Mutating a minibinder against a DUF3077 protein

The target is a DUF3077 domain-containing protein from Gammaproteobacteria.

Target sequence: MTDSQSSSQFVPLVKRSQCTSMNVLYFDSTAPAKNLLDCATKRIYLAGDLSTIVNEVDNLPTKAIKKMVLASELLRSDSLALIETVQNRYRSK

Starting minibinder, 91 residues: SSVMDYIGKLQKKAFKTQALEIKIKSPLAAKHMSKTSDKKVRRRLKREMEDGVELLERVKEELRQYLTEEDIAKANEILAEIKKYLREAVD

Computed backbone of the complex, before any changes:
Amino acid sequence: MTDSQSSSQFVPLVKRSQCTSMNVLYFDSTAPAKNLLDCATKRIYLAGDLSTIVNEVDNLPTKAIKKMVLASELLRSDSLALIETVQNRYRSK
Amino acid sequence: SSVMDYIGKLQKKAFKTQALEIKIKSPLAAKHMSKTSDKKVRRRLKREMEDGVELLERVKEELRQYLTEEDIAKANEILAEIKKYLREAVD
């Protein structure tokens, strides 16, 4: 039995990333700072690449544009959640 | 610290990515608004653009000391374009 309040160890991803009415996606907020930041870095650079491609490539179908922008938004939002977790460790000391 | 400097770099990258996302979405929202008679859809799309302006302006100020003059100029261009769409939709 998992106690979601036992340590606040597992933090839910933002509501938009859940795609449902309940939280099903979490990250380990107690992971080493390096791991959290590596994960965030890969995600934000991928989001940046997607948005740049959409902005620079002509004649993409509107449906593809919406999906690529949505993917960029999700990756960026999840990355910021990871970054904030590391920031808070340095602020709370 | 070097960790806080690295976080600042990532936050700057996130801001620039977000500005691009908003730049890409705004003309699509404006076009959709011009084609639909559904009042609920029009109100939602307008609110989304207004929320984008508010968010971009807020994050721009929060990261001001880390953004280059070029970054700020590009963000201001995007903001001006979105505000134009919003004014045209009200008429």

All structures and binding effects described here are predicted, not measured.

Step 1 applies Y6S/Q11Y/I24F to the starting binder, our first template. Binder Tyr6 rests on target Leu37 and hydrogen-bonds to Thr41, Gln11 grazes target Ile83 and Gln87, and Ile24 sits among target Ser51, Val54, Asn55 and Val69. The predicted annotation is roughly affinity-neutral, so the template stays. Ser6 loses the hydrogen bond, while Tyr11 covers target Leu80, Ile83 and Gln87 and hydrogen-bonds to the last. Phe24 keeps the same partners. Gains and losses may be cancelling.

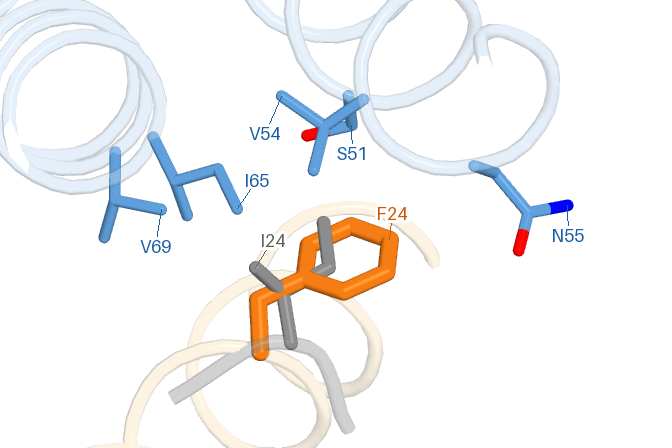
I24F, with the old side chain in gray, the new one in orange, and target Ser51, Val54, Asn55, Ile65 and Val69 in blue. Each close-up shows one of several predicted models, with close polar atoms joined by dashes; the text goes by what most predictions agree on, which may be fewer bonds.

Step 2 is M4N, replacing a methionine that lies against target Tyr90. With this mutation, the binder is expected to bind about as strongly. Asn4 makes no lasting target contact, which suggests the methionine contributes little.

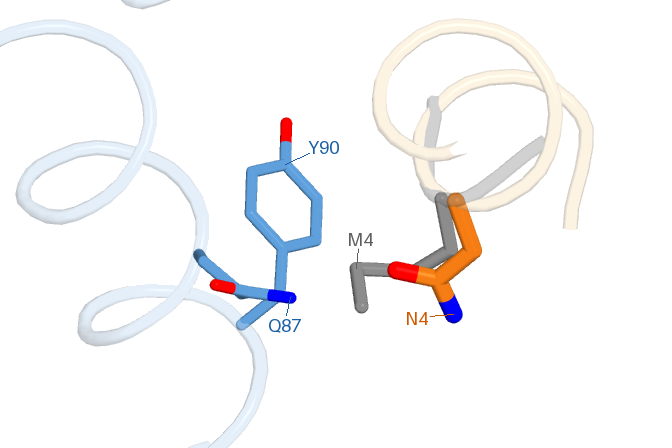
M4N near target Gln87 and Tyr90.

Step 3 is M4V/Q18E/I24D. Binder Met4 touches target Tyr90, Gln18 leans on target Arg76, and Ile24 occupies the patch around target Val54 and Val69. For this variant, the modelled interface binds far worse. No reliable bound arrangement emerges, so there are no new contacts to read. A carboxylate between two valines is a plausible culprit, since burying charge is costly, but the mutations are not separated.

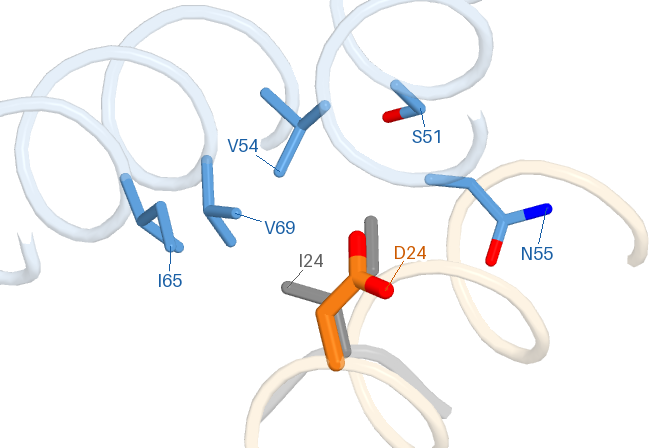
I24D laid onto the template's pose, with target Ser51, Val54, Asn55 and Val69.

Step 4 is T17V. Binder Thr17 sits over target Ala47, Gly48 and Arg76. The computed annotation is approximately affinity-neutral, and the mutation is not kept. Val17 retains those neighbors and adds target Ile44. Threonine and valine are similar in shape, so fit probably matters more here than the hydroxyl.

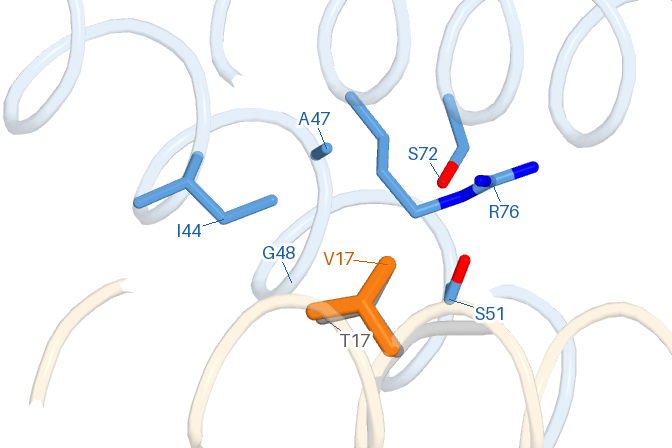
T17V with target Ile44, Ala47, Gly48 and Arg76.

Step 5 is Q11F/M33L/N76D. Binder Gln11 only brushes target Ile83 and Gln87, while Met33 in the binder's first helix and Asn76 in its third have no stable target contact. Mutated this way, the binder is predicted to bind more strongly, and it becomes the template. Phe11 spreads across target Leu80, Ile83, Glu84 and Gln87, and binder Ile7 picks up target Leu37. Leu33 and Asp76 stay off the interface. A ring covering hydrophobic surface is the likeliest explanation, although Q11F is not isolated, and the similar Tyr11 brought no net gain in different company.

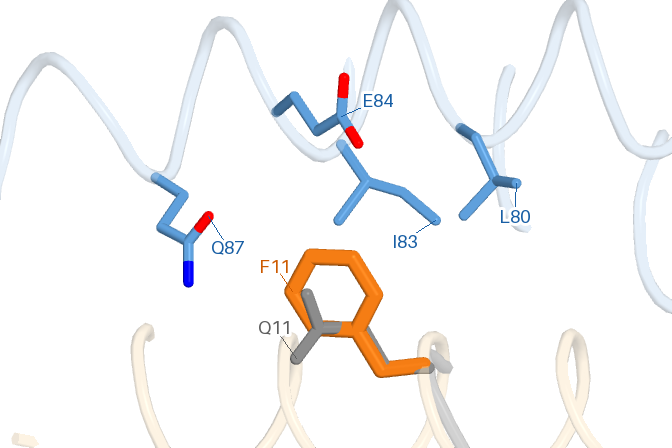
Q11F with target Leu80, Ile83, Glu84 and Gln87.

Step 6 is I7F/K13R/E21D. Binder Ile7 contacts target Leu37, Ile83, Val86 and Gln87, and Lys13 lies along target Ile44 and Tyr45. Binder Glu21 touches target Val69, hydrogen-bonds to Ser72 and the Glu73 backbone, and forms a salt bridge with Arg76. This variant's interface is predicted to bind much worse. Phe7 trades target Leu37 for Tyr90, and Arg13 gains a salt bridge to target Asp49. Asp21 holds on to target Ser72 and Arg76 and adds Ser51, but loses the backbone bond. The shorter acid or the bulkier ring could be responsible.

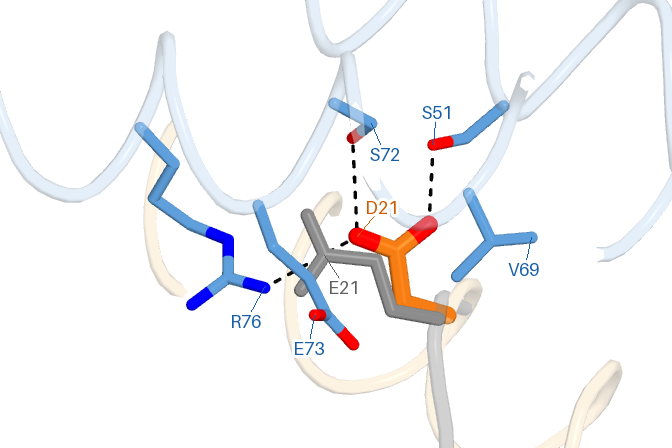
E21D with target Ser51, Val69, Ser72, Glu73 and Arg76.

Step 7 is L10E, at a binder leucine nestled against target Thr41 and Ile83. The prediction marks it as strongly affinity-reducing. The variant cannot be placed on the target with confidence. Since this is a single mutation, the position is clearly implicated, probably because a charge now faces a largely nonpolar surface with nothing to pair with.

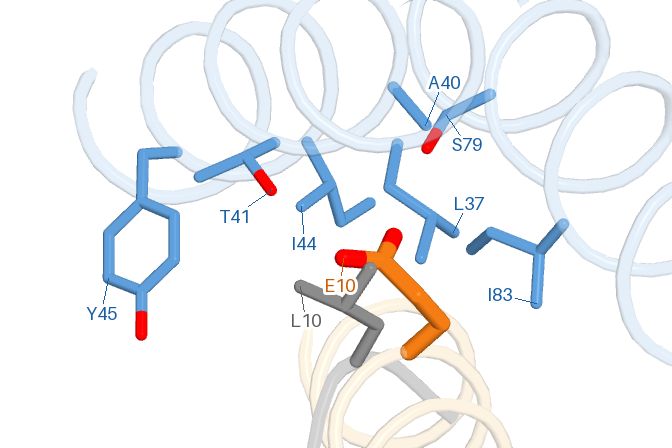
L10E laid onto the template's pose, with target Leu37, Thr41, Ile44 and Ile83.

Step 8 is K13A/E21V/Q65F. Binder Lys13 covers target Ile44 and Tyr45, Glu21 bonds to target Ser72, Glu73 and Arg76, and Gln65 is off the interface. With these mutations, the binder is expected to bind far less strongly. Ala13 reaches only target Tyr45, Val21 only target Glu73, and Phe65 finds no partner. Binder Ala14 and Ile24 also lose contacts. I suspect the missing polar network at position 21 most, since a valine side chain can make none of those bonds.

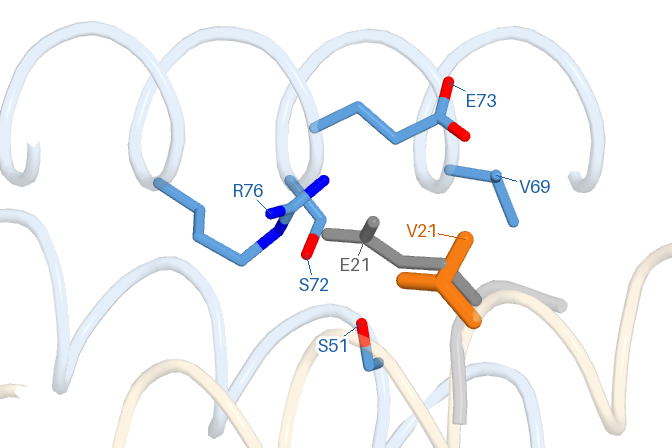
E21V with target Val69, Ser72, Glu73 and Arg76.

Step 9 is I24V, at the residue facing target Ser51, Val54, Asn55 and Val69. For this variant, the computed interface binds about the same, and the template stays. Val24 lets go of target Ser51 only, while binder Lys23 and Leu28 settle against target Asn55 and Ile65, respectively. A slightly smaller hydrophobic residue seems sufficient.

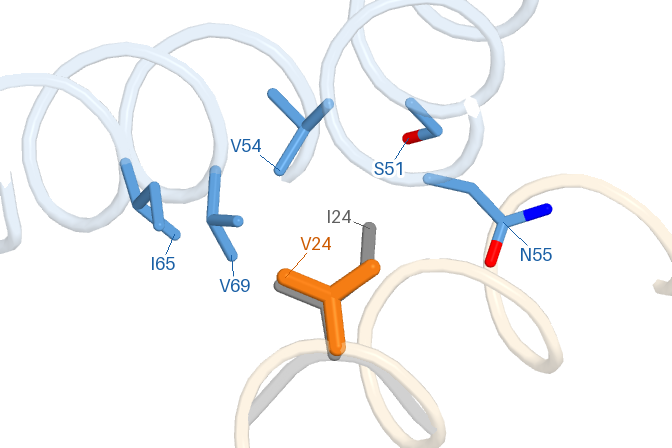
I24V with target Ser51, Val54, Asn55, Ile65 and Val69.

Step 10 repeats T17V on the current template, where Thr17 still meets target Ala47, Gly48 and Arg76. Its predicted annotation is essentially affinity-neutral, so threonine remains. Valine again adds target Ile44, a reminder that an extra contact need not improve a design.

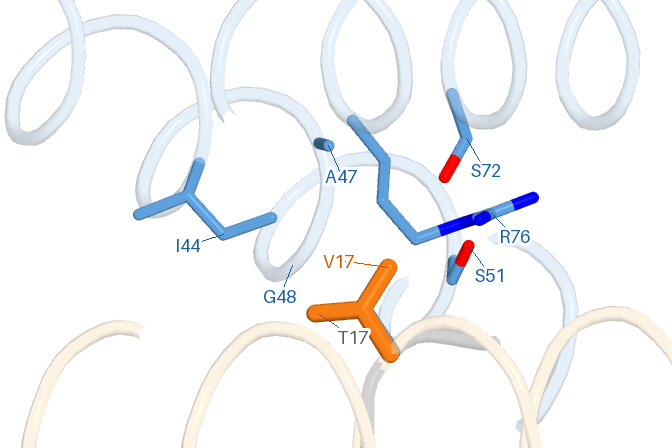
T17V beside target Ile44, Ala47, Gly48 and Arg76.

Step 11 is L20H/K23M/K25T. Binder Leu20 rests on target Ser51 and Asn55, and Lys23 skims that same Asn55. Binder Lys25 touches target Val69 and pairs with Glu73, though it also lies near the target's positive Arg16. If the binder carries these mutations, it is predicted to bind much less strongly. His20 keeps its neighbors and hydrogen-bonds to target Ser51, Met23 has no steady partner, and Thr25 retains only target Val69. Contacts also shift further along the helix. The lost salt bridge and the more polar residue at position 20 are both reasonable suspects.

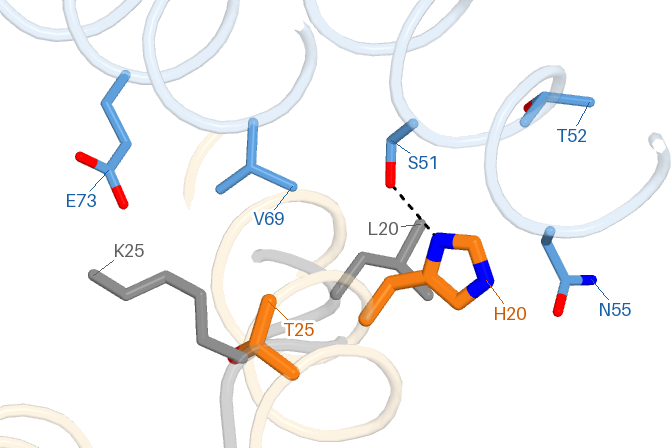
L20H and K25T with target Ser51, Asn55, Val69 and Glu73.

Step 12 is Y6H/L10V/Y66H. Binder Tyr6 engages target Leu37 and Thr41, Leu10 spans target Thr41 and Ile83, and Tyr66, on the second helix, just reaches target Gln87. For this variant, the modelled interface binds worse. His6 preserves both interactions, but Val10 loses target Thr41, His66 makes no lasting contact, and binder Ile7 comes away from target Leu37. Valine may be too short to fill the space at position 10.

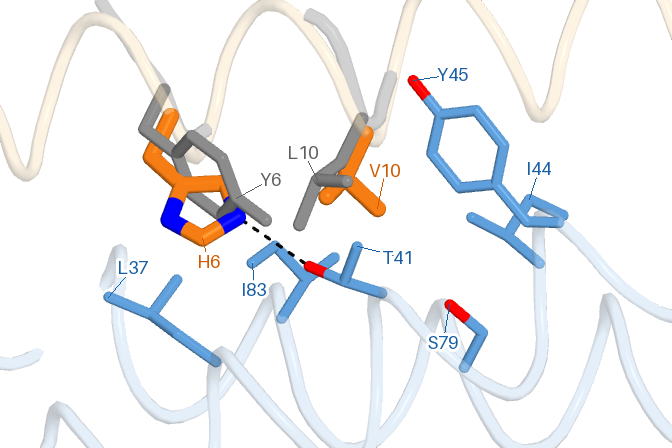
L10V and Y6H with target Leu37, Thr41, Ile44 and Ile83.

Step 13 is L10D/E21D/I24T. Binder Leu10 faces target Thr41 and Ile83, Glu21 the polar site around target Arg76, and Ile24 the patch around target Val54 and Val69. The computed annotation is strongly affinity-reducing. No dependable complex is found. Two hydrophobic contacts turn polar and the acid at 21 shortens, but judging from L10E, the charge at position 10 might be enough alone.

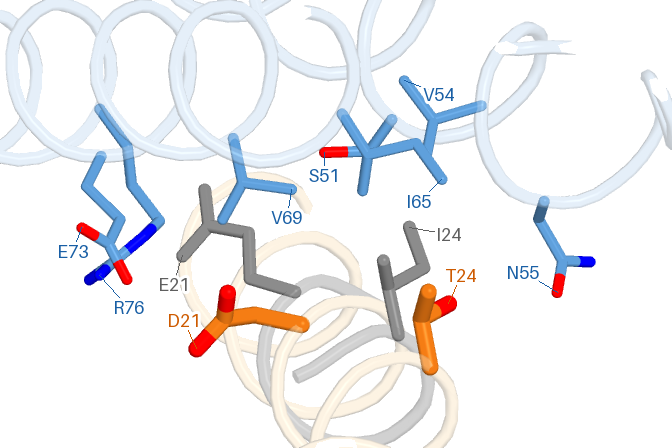
E21D and I24T laid onto the template's pose, with target Val54, Val69, Glu73 and Arg76.

Step 14 is L10F/K13Q/K25R. Binder Leu10 meets target Thr41 and Ile83, Lys13 target Ile44 and Tyr45, and Lys25 target Val69 and Glu73. So mutated, the binder is expected to bind about as strongly, and the template is unchanged. Phe10 reaches target Ala40, Ile44, Ser79, Leu80 and Ile83, but binder Ile7 loses target Leu37, Ile83 and Val86. Gln13 keeps the packing and Arg25 the salt bridge. The ring seems to gain its contacts at its neighbor's expense.

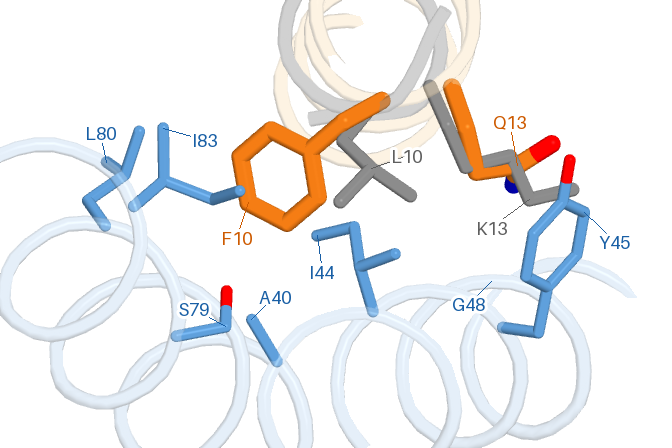
L10F and K13Q with target Ala40, Ile44, Tyr45, Leu80 and Ile83.

Step 15 is I7F/I24F/L28W. Binder Ile7 sits among target Leu37, Ile83, Val86 and Gln87, Ile24 among target Ser51, Val54, Asn55 and Val69, and Leu28 lightly touches target Thr62, Ile65 and Lys66. The variant's interface is predicted to bind far worse. Phe7 adds target Tyr90, but Phe24 loses target Ser51 and Val69, Trp28 merely grazes target Thr62, and binder Phe11 loses target Glu84. Together, the larger residues may keep the helix from seating. Phe24 was tolerated in step 1, whereas both Phe7 variants fare badly, which casts suspicion on position 7 without proving it.

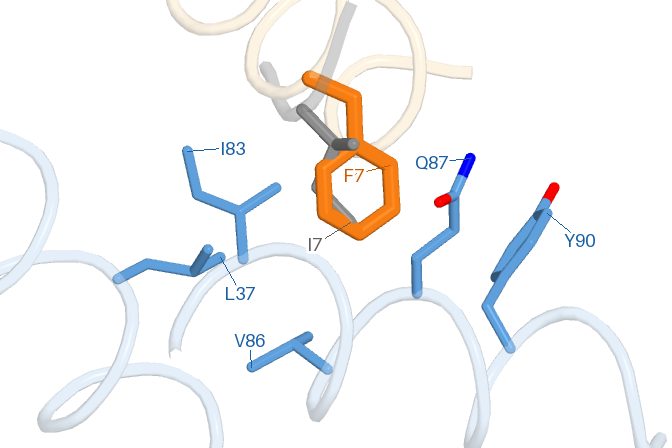
I7F with target Leu37, Ile83, Val86, Gln87 and Tyr90.

Step 16 is Y6F, at the tyrosine that lies on target Leu37 and hydrogen-bonds to Thr41. The predicted annotation is about affinity-neutral, and tyrosine stays. Phe6 keeps the Leu37 contact without the hydrogen bond, so the hydroxyl appears dispensable.

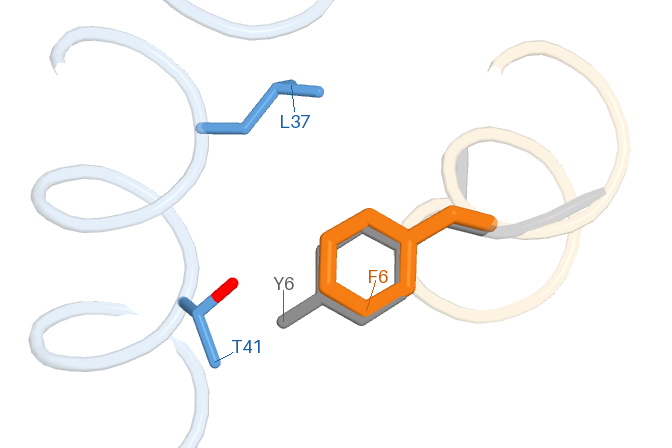
Y6F with target Leu37 and Thr41.

Step 17 is K13W, at the lysine running along target Ile44 and Tyr45. With this mutation, the binder is modelled to bind about as strongly, so the template stays. Trp13 touches only Tyr45. The position seems tolerant, with no evident reward for bulk or need for charge.

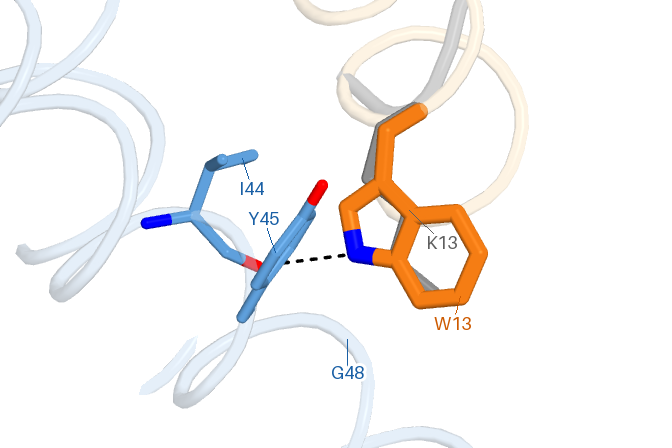
K13W with target Ile44, Tyr45 and Gly48.

Step 18 is K12R, at a binder lysine with no persistent target contact. For this variant, the interface is predicted to bind better, and it becomes the template. Arg12 has no steady partner on the target either, so the contacts do not explain the gain.

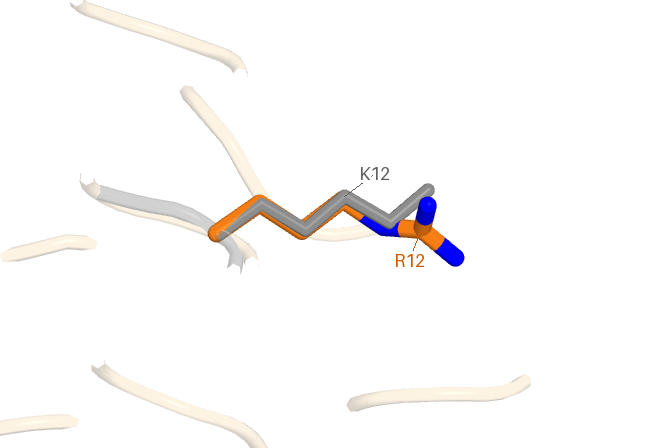
K12R, with no target residue close enough to be drawn.

The best design overall carries Q11F/K12R/M33L/N76D and is predicted to bind far better than the starting binder.

Final sequence: SSVMDYIGKLFRKAFKTQALEIKIKSPLAAKHLSKTSDKKVRRRLKREMEDGVELLERVKEELRQYLTEEDIAKADEILAEIKKYLREAVD

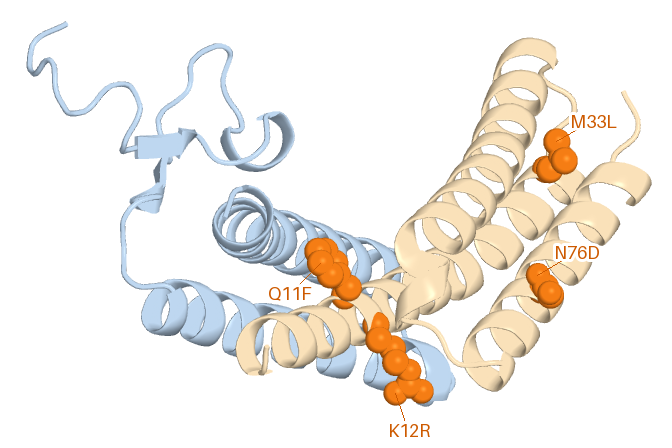
The final complex, with the target in pale blue, the binder in pale orange, and side chains that differ from the start as orange spheres.

For this target, the predictions favor one long binder helix with hydrophobic contacts on both sides of a polar anchor. Near its start, they favor Ile7, Leu10 and Phe11 around target Leu37, Leu80 and Ile83, although Phe11 arrived with two other mutations. Position 10 appears to need a nonpolar residue at least as large as leucine. Further along, isoleucine or valine suits position 24 against target Val54 and Val69. The favored anchor is binder Glu21, long enough to join target Ser72, Arg76 and the Glu73 backbone, supported by lysine or arginine at binder position 25 pairing with target Glu73.

Binder positions 4, 6, 13 and 17 accept the single substitutions tried, and Arg12 is favored for reasons that remain unclear. The predictions most clearly disfavor an acid at position 10. On the weaker evidence of combined mutations, they also argue against polar residues at 24, shortening or removing the acid at 21, losing the positive charge at 25, and adding several bulky rings at once, particularly with one at position 7.